# Fitting a minibinder to a C-type lectin domain

The chemical problem at this site is its mixed character. A helix, a strand and several loops put nonpolar side chains, acidic groups and backbone hydrogen-bonding groups close together, and a binder has to compensate for the water it strips from the polar ones. The target is a C-type lectin domain-containing protein from Pleocyemata, and the binder is a 72-residue minibinder.

Target sequence: MGSNTVLASVKSPDIHRDIYEYIIAYGLGGSFWLGASDVAVEGDWHWMDGSRVARGTPYWAIHSSFTGWIQEPDGGAEENCLALDSSMKYYFNDLSCSLLHHAVCEERL

Starting binder: QPPPRRRLYLIVPAAELEAALAKKGLKPAKPAVTLKRGDDRTKLSSVFSLGPRFPAEDDDDVAALRLRRDAQ

The predicted pose of the binder on its target:
């Protein structure tokens, strides 16, 4: 893994599925950080290259609560980092940047 | 010319990958690379410039499990 390594962007359902399948095949646990943030403008998620993170399905988690269905991201100003969330079947979720999680990294060839 | 490619890695503490591979009966080395303390491959702090945190410090052993194919 070389010096051109950063947290990965996931912009394709095929790549998203491949990552999920590797996590499951190797029995890895825990959530995995991706290279996106909404620190500049709350609710406006960008990858490290400045492009916007696609909203909604198929990437962002949807889960049930006692008040109905919740579409991520919903964490507000204190959850500014993006992860493949193990509790949400490795869909995207906004989580606190202070949490300790695994990572998905990309290295340009 | 084809567009640039990238390699994708799952980054976990080395001990966790070793335990997971052993539980699955898989070989620990393939396709993983262990990042040693002081190695250029241990620059995790620059990877996490957005603020998220990893459960191992830069001086701990970290495994990088490479996904089989290059991605775009």
């Amino acid at each position: 893994m070389g010096s051109n390594t950063v947290l990965a962007s996931v912009k394709s359902p095929d790549i998203h599925r491949d990552i999920y399948e590797y996590i499951i095949a190797y029995g890895l646990g825990g959530s995995f950080w991706l290279g996106a943030s909404d620190v500049a403008v709350e609710g406006d998620w960008h990858w490290m290259d400045g492009s916007r993170v696609a909203r909604g399905t198929p990437y962002w988690a949807i889960h049930s609560s006692f008040t109905g269905w919740i579409q991520e991201p919903d964490g507000g100003a204190e959850e500014n980092c993006l992860a493949l969330d193990s509790s949400m079947k490795y869909y995207f979720n906004d989580l606190s940047c202070s949490l300790l999680h695994h990572a998905v990294c990309e290295e340009r060839l | 010319q084809p567009p640039p490619r990238r390699r994708l890695y799952l980054i976990v503490p080395a001990a966790e990958l070793e335990a997971a591979l052993a539980k699955k009966g898989l070989k620990p080395a393939k396709p993983a690379v262990t990042l040693k303390r002081g190695d250029d491959r241990t620059k995790l702090s620059s990877v996490f410039s957005l603020g998220p945190r990893f459960p191992a410090e830069d001086d701990d052993d970290v495994a990088a499990l490479r996904l089989r194919r290059d991605a775009q």

However plausible they look, all structures and binding effects here are computed, not measured. Each mutant is built on, and compared with, the best design so far, which I call the working design. Target residues are always marked as such, and all others belong to the binder.

## 1. R7E, L8K, L35N

It seems from the prediction that R7E, L8K and L35N together are very unfavorable to binding. The mutant has no reliable pose, so only the old contacts can guide us. In the first strand, R7 pairs its backbone with target E107, and L8 lies against target I15 and E106. L35, in the second strand, touches target M1. Putting glutamate near glutamate while making two leucines polar could explain the loss.

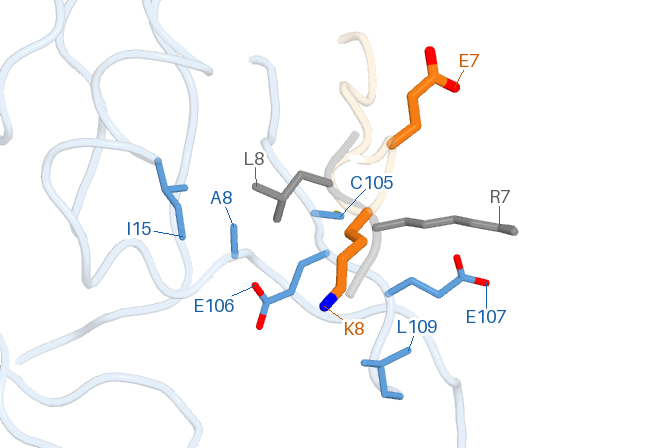
L8K and R7E near target I15, E106, E107 and L109, with old side chains gray, new ones orange and target residues blue. Dashes in these pictures mark polar contacts in a single prediction; a bond that most other predictions lack is treated as absent in the text.

## 2. K24V, K30M

Predicted affinity following K24V and K30M turns out much lower, and the binder cannot be placed with confidence. K24, in the first helix, rests against target Y26, while loop residue K30 has no lasting contact. Valine is shorter and less comfortable in a helix, which may matter, but neither mutation is tested alone.

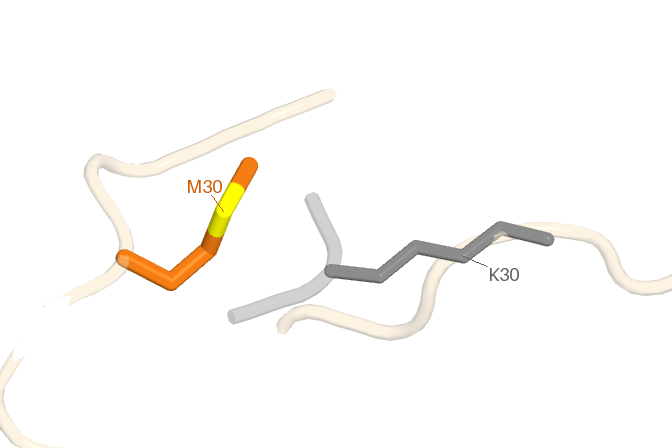
K30M laid onto the earlier design's pose, with no target residue close enough to draw.

## 3. R6S, R7N, F48S

The computed verdict on R6S, R7N and F48S is strongly affinity-reducing. No dependable complex emerges. R6 normally forms a salt bridge with target E106 and hydrogen bonds with target S9, R7 touches target L109, and F48 in the second helix covers target L7 and A103. Small polar replacements probably give up too much charge and nonpolar surface at once.

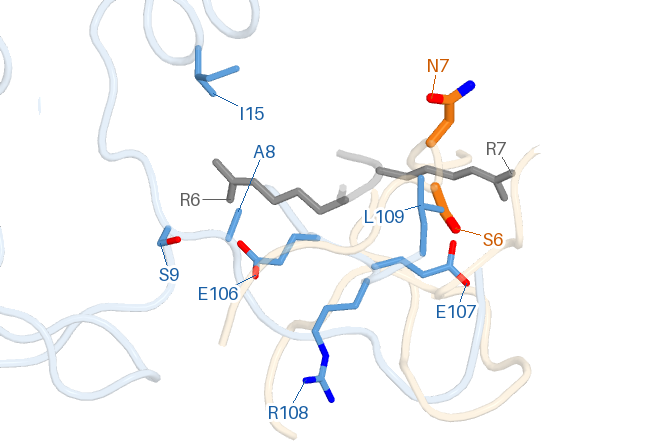
R6S and R7N laid onto the earlier design's pose, near target S9, E106, E107 and L109.

## 4. P13N, L65M, D70V

In comparison to the working design, the binder carrying P13N, L65M and D70V shows a large predicted loss of affinity. Its placement is uncertain. Beforehand, P13 only grazes target H102, L65 in the third strand meets target Y26, and D70 touches target L109. These modest contacts don't explain so large a drop.

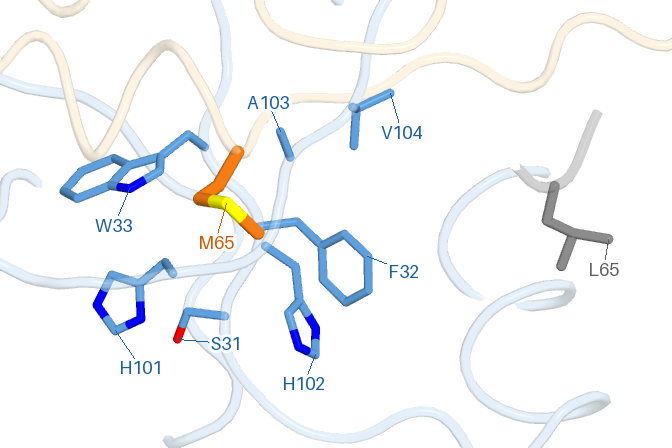
L65M laid onto the earlier design's pose, with target F32, W33, H102 and V104 among the residues drawn.

## 5. L10R, P13E, F54H

Introduced into the working design, L10R, P13E and F54H produce a large loss in predicted binding, with no trustworthy pose. L10 sits among target Y22, I23, L28, F32 and V104, a costly place to bury a charge. That makes L10R my main suspect, though P13 and F54, both beside target H102, change too.

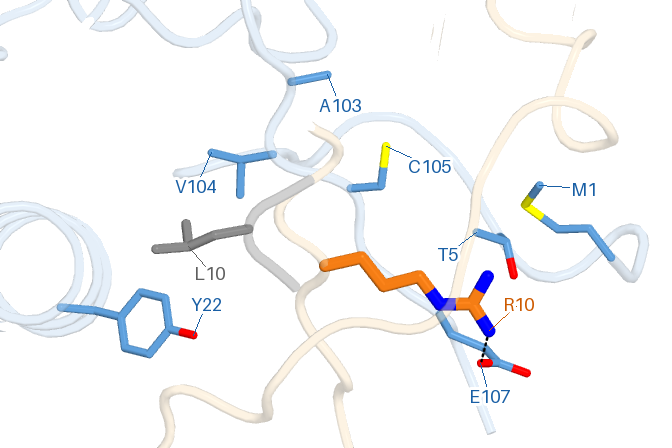
L10R with target Y22, A103, V104 and C105.

## 6. Y9V, A20S, R69H

In silico, Y9V, A20S and R69H should lower affinity. V9 keeps the backbone pairing with target C105 but loses tyrosine's contact with target M1 and its hydrogen bond to target E107. H69 reduces a salt bridge with target D18 to a hydrogen bond, and L10 loses target Y22 and I23. A new hydrogen bond from S20 to the backbone of target G27 apparently cannot compensate.

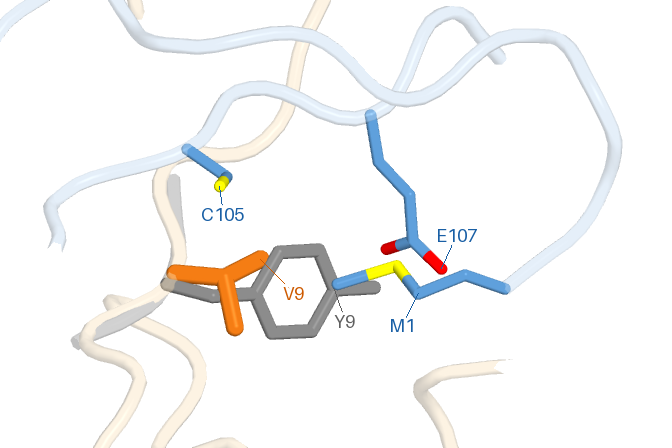
Y9V with target M1, C105 and E107.

## 7. I11L, P55R, R68P

It seems that I11L, P55R and R68P are favorable to predicted binding, and all three enter the working design. L11 keeps isoleucine's contacts with target M1, A103 and C105. R55 still touches target L100 and H101, and adds a backbone hydrogen bond with target H101 and a hydrogen bond to target H102. P68 exchanges a backbone hydrogen bond to target Y22 for packing against it. Proline has no backbone NH to donate, so replacing it at 55 is an appealing, though unproven, explanation.

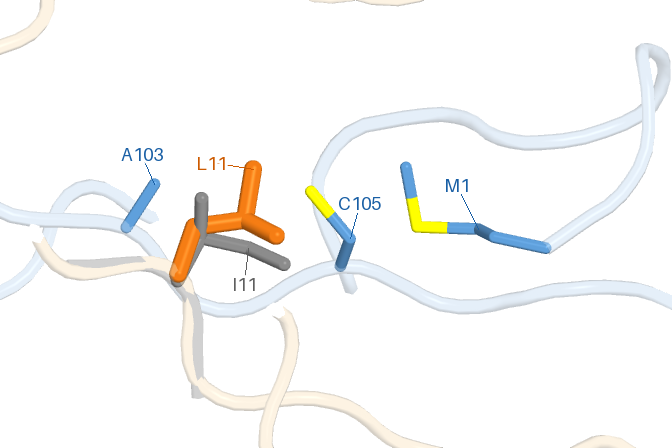
I11L with target M1, A103 and C105.

## 8. L8A, L67I

Modelled affinity following L8A and L67I turns out far lower. A8 still touches target E106, but where L67 lies against target D18, I19 and Y22, I67 merely brushes target I19 and V104. Hydrogen bonds from R5 to target L109 and from R6 to the backbone of target S9 also go, as does a salt bridge between R7 and target E107. Isoleucine branches nearer the backbone and may lack the necessary reach.

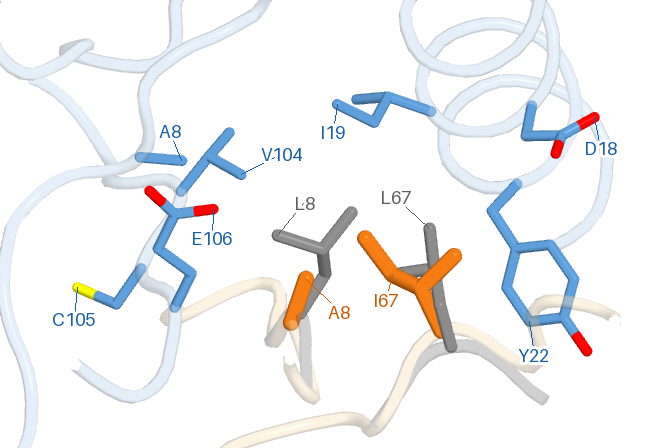
L67I and L8A with target D18, I19, Y22, V104 and E106.

## 9. L8E, Y9V, R53K

The prediction for L8E, Y9V and R53K is sharply affinity-reducing, and leaves the pose unresolved. L8E puts an acid at a position touching target E106, and Y9V again removes the hydroxyl available to target E107. R53 hydrogen-bonds to target W33, C97 and H101 through its backbone, which lysine could do in principle. Acid repulsion is therefore a reasonable guess.

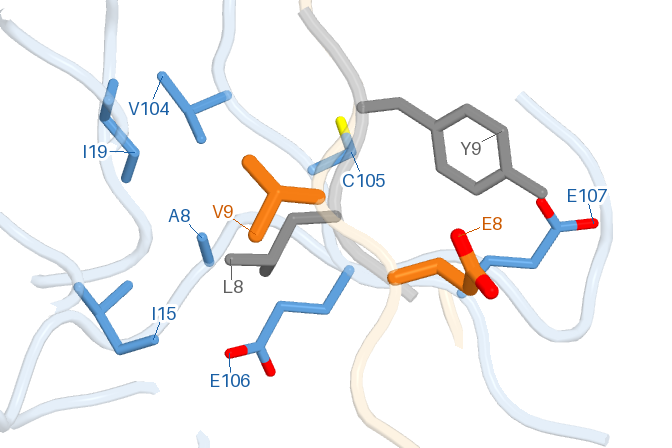
Y9V and L8E with target I15, I19, C105, E106 and E107.

## 10. R7F, L8A

Compared with the working design, the binder carrying R7F and L8A shows a loss of computed affinity. F7 preserves the backbone pairing with target E107 but gives up the salt bridge to it and the contact with target L109. A8 hardly reaches target E106, and R5 loses its backbone bond to target L109. This end of the strand seems to need suitable side chains as well as backbone pairing.

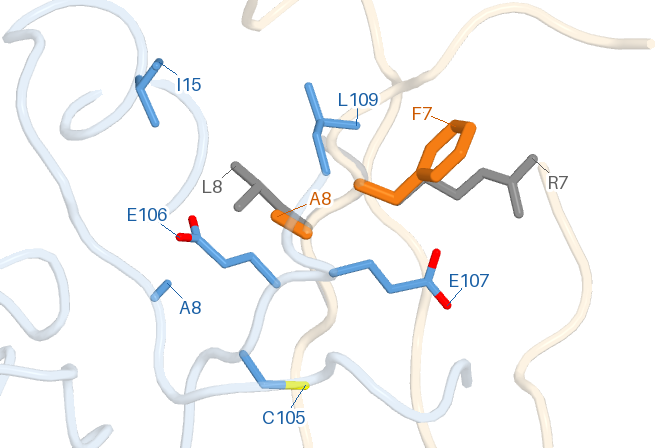
R7F and L8A with target I15, E106, E107 and L109.

## 11. Y9R, S46P, L67A

Placed in the working design, Y9R, S46P and L67A produce a steep loss in modelled binding, with no credible docking. Y9R removes the ring beside target M1 and E107, and L67A cuts back the side chain covering target I19 and Y22. S46 only skims target T5, but proline could disrupt the second helix. Any of these might contribute.

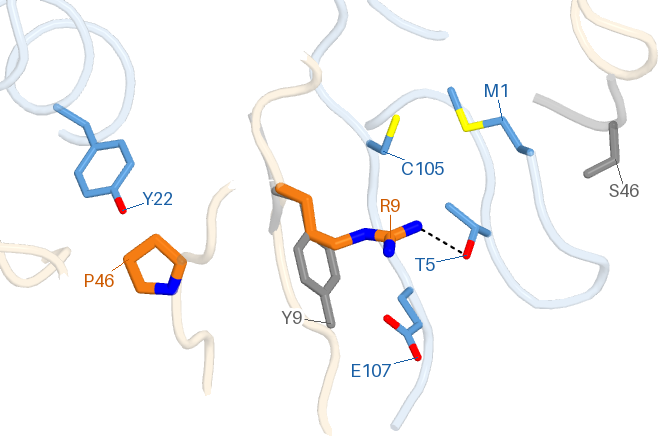
Y9R and S46P with target M1, T5, C105 and E107.

## 12. R6S, P13D, P52R

In silico, R6S, P13D and P52R should reduce affinity. S6 hydrogen-bonds to target E106 but loses arginine's salt bridge and its bonds to target S9, while D13 has no stable partner. R52 keeps proline's contacts with target L7, W33 and C81 and adds hydrogen bonds to the backbone of target L34, A36 and C97. However, R53 loses its own bond to target C97, so new contacts at one position can come with losses next door.

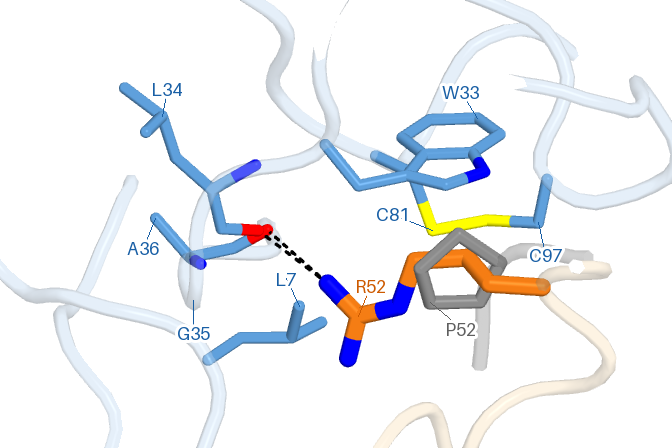
P52R with target L7, W33, L34, A36, C81 and C97.

## 13. R5T, L10N, A20G

It seems that R5T, L10N and A20G are highly unfavorable to predicted binding, and no convincing pose results. R5 binds target L109 through its backbone, and A20 sits at the fringe of target Y26, G27 and L28. Glycine may loosen the first helix, but I suspect L10N more, since asparagine, like arginine earlier, is a poor match for the nonpolar patch around target F32 and V104.

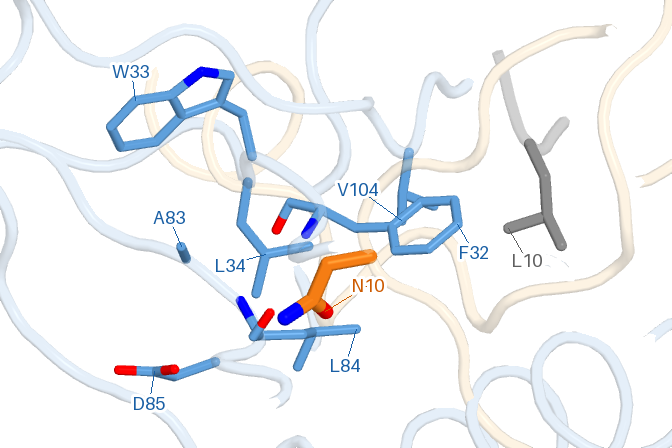
L10N laid onto the earlier design's pose, with target F32, W33, L34 and V104 among the residues drawn.

## 14. V47I, F48L

Predicted affinity following V47I and F48L turns out higher, so both are carried forward. I47 keeps target T5 and L7 and trades target C105 for V6. L48 stays against target L7 but leaves target A103. Meanwhile, A64 picks up target M1 as L11 lets go of it. The second helix may simply fit better, although the contacts show no obvious net gain.

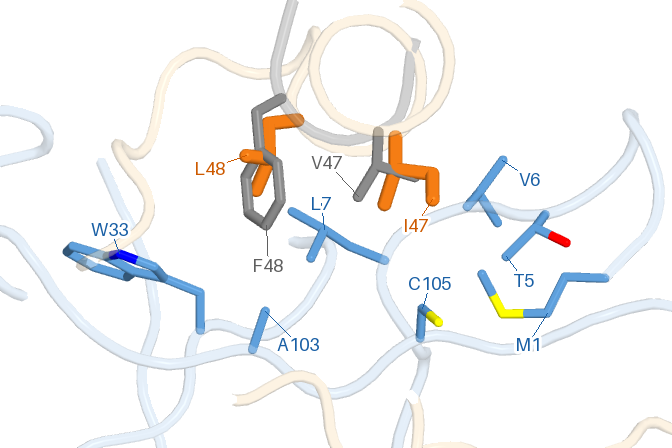
V47I and F48L with target T5, V6, L7, A103 and C105.

## 15. P31V, L65I

The computed verdict on P31V and L65I is affinity-reducing. V31 gains a contact with target Y26 that proline lacks, while I65 keeps target Y26 and swaps target Y22 for L28. Elsewhere, L10 loses target I23 and L28, and R7 loses its salt bridge with target E107. Those losses may outweigh the extra packing.

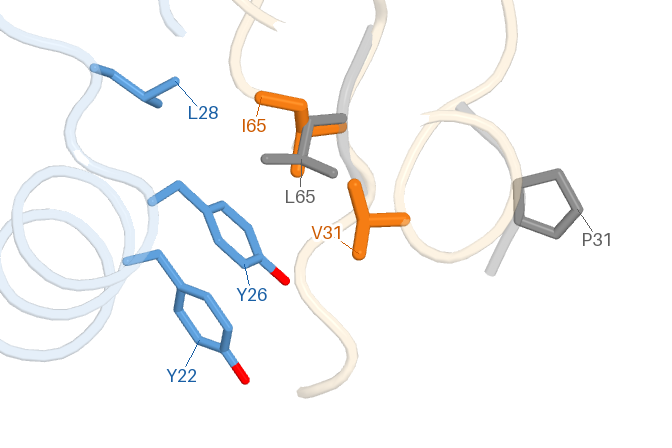
L65I and P31V with target Y22, Y26 and L28.

## 16. L35I, L65I

In comparison to the working design, the binder carrying L35I and L65I shows lower predicted affinity. I35 no longer holds target M1, and I65 retains target Y26 but drops target Y22. Again L10 loses target L28 and R7 its salt bridge. L65I is common to both of these mutants, but it has company each time.

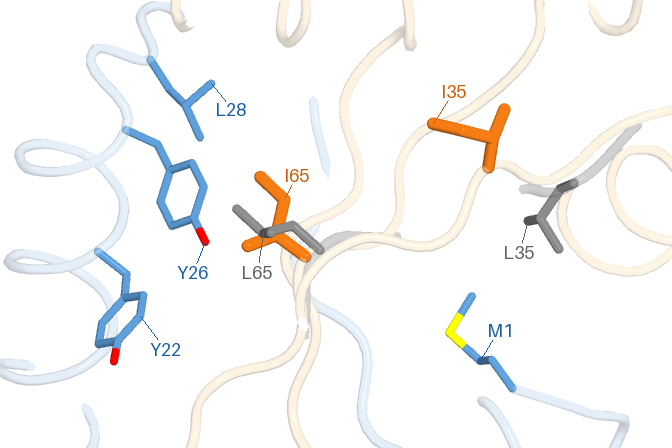
L65I and L35I with target M1, Y22, Y26 and L28.

## 17. K36L, A71V

Introduced into the working design, K36L and A71V produce a gain in predicted binding, and both stay. In the second strand, K36 has no regular partner, whereas L36 takes over target M1 from L35. V71 offers target I15 a larger nonpolar group than alanine does. Both pairings make hydrophobic sense. The R7 salt bridge disappears here too, so it looks dispensable.

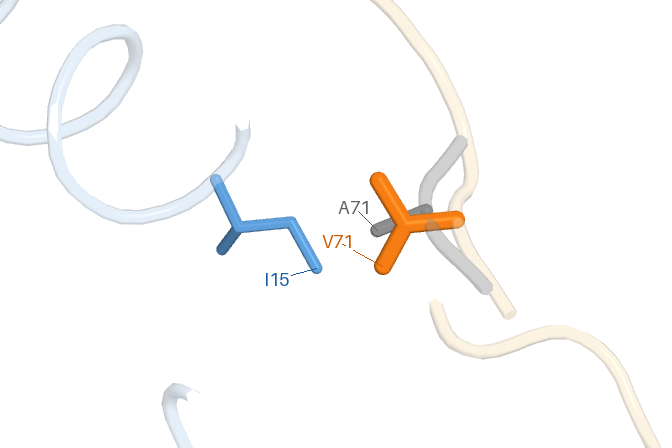
A71V with target I15.

## 18. P31V, A32E, L65I

In silico, P31V, A32E and L65I should raise affinity, and they join the working design. V31 and I65 both lie against target Y26, with position 65 again giving up target Y22. V12 gains target L28, A20 settles against target G27, and K24 hydrogen-bonds to the backbone of target I24. Position 32 makes no persistent contact before or after. Since P31V and L65I are predicted to hurt in mutant 15, the reversal could reflect an indirect effect of E32, the presence of L36 and V71, or both.

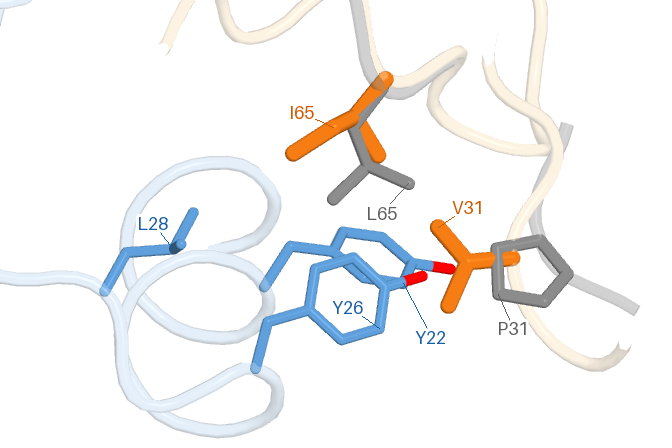
L65I and P31V with target Y22, Y26 and L28.

## 19. R6Y, V71Q

It seems that R6Y and V71Q are unfavorable to modelled binding. Y6 lies against target R108, abandoning the salt bridge with target E106 and the hydrogen bond to target S9. Q71 loses target I15, and D70 loses target L109. The R7 salt bridge returns, but apparently cannot make up for this.

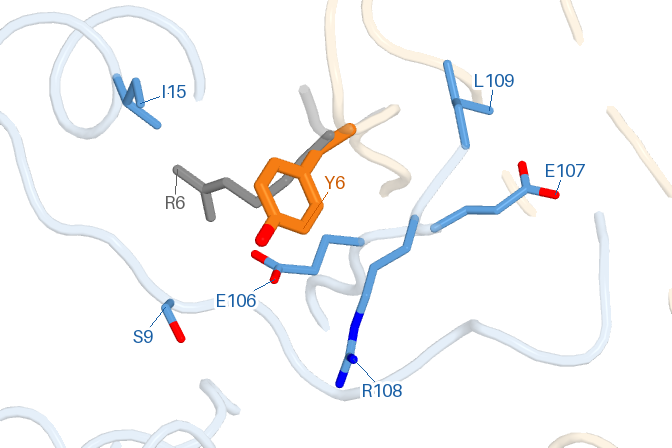
R6Y with target S9, E106, E107 and R108.

## What this target wants from a binder

The best design overall is mutant 18, which carries I11L, P31V, A32E, K36L, V47I, F48L, P55R, L65I, R68P and A71V. It has a confidently modelled interface and is predicted to bind far better than the start.

Final binder: QPPPRRRLYLLVPAAELEAALAKKGLKPAKVEVTLLRGDDRTKLSSILSLGPRFRAEDDDDVAAIRLPRDVQ

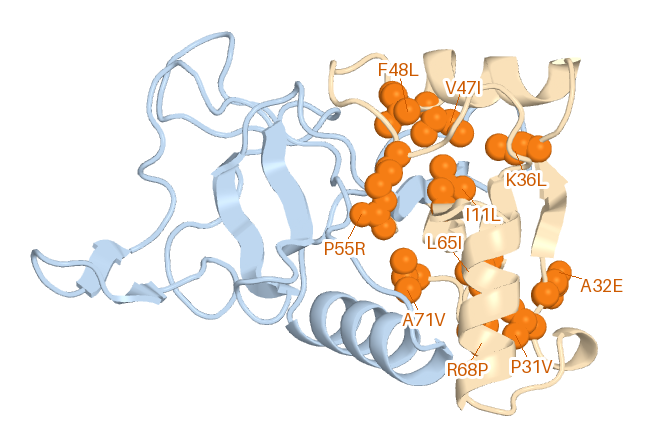
The final complex, with the target pale blue, the binder pale orange and side chains that differ from the start as orange spheres.

The mutations all come in groups, so preferences at single positions are inferences. The predictions favor a strand at binder positions 5 to 11 that pairs with the backbone of target A103, C105, E107 and L109. Along it, they favor arginine at 6 for target E106, arginine at 7, leucine at 8, tyrosine at 9, and leucine at 10 for the nonpolar patch of target Y22, I23, F32 and V104.

Around that strand, they favor aliphatic side chains: L11 against target A103 and C105, L36 against target M1, I47 and L48 against target L7, L67 against target I19 and Y22, and V71 against target I15. V31 and I65 suit target Y26 in the final design, though not in the earlier background. The favored polar contacts are backbone hydrogen bonds from R53 and R55 to target H101, and a salt bridge from R69 to target D18.

The predictions argue against polar residues at 10, charged or very small ones at 8, acids facing target E106 and E107, and replacing R6, Y9 or L67. They also warn against trusting one new contact without checking what the rest of the interface loses.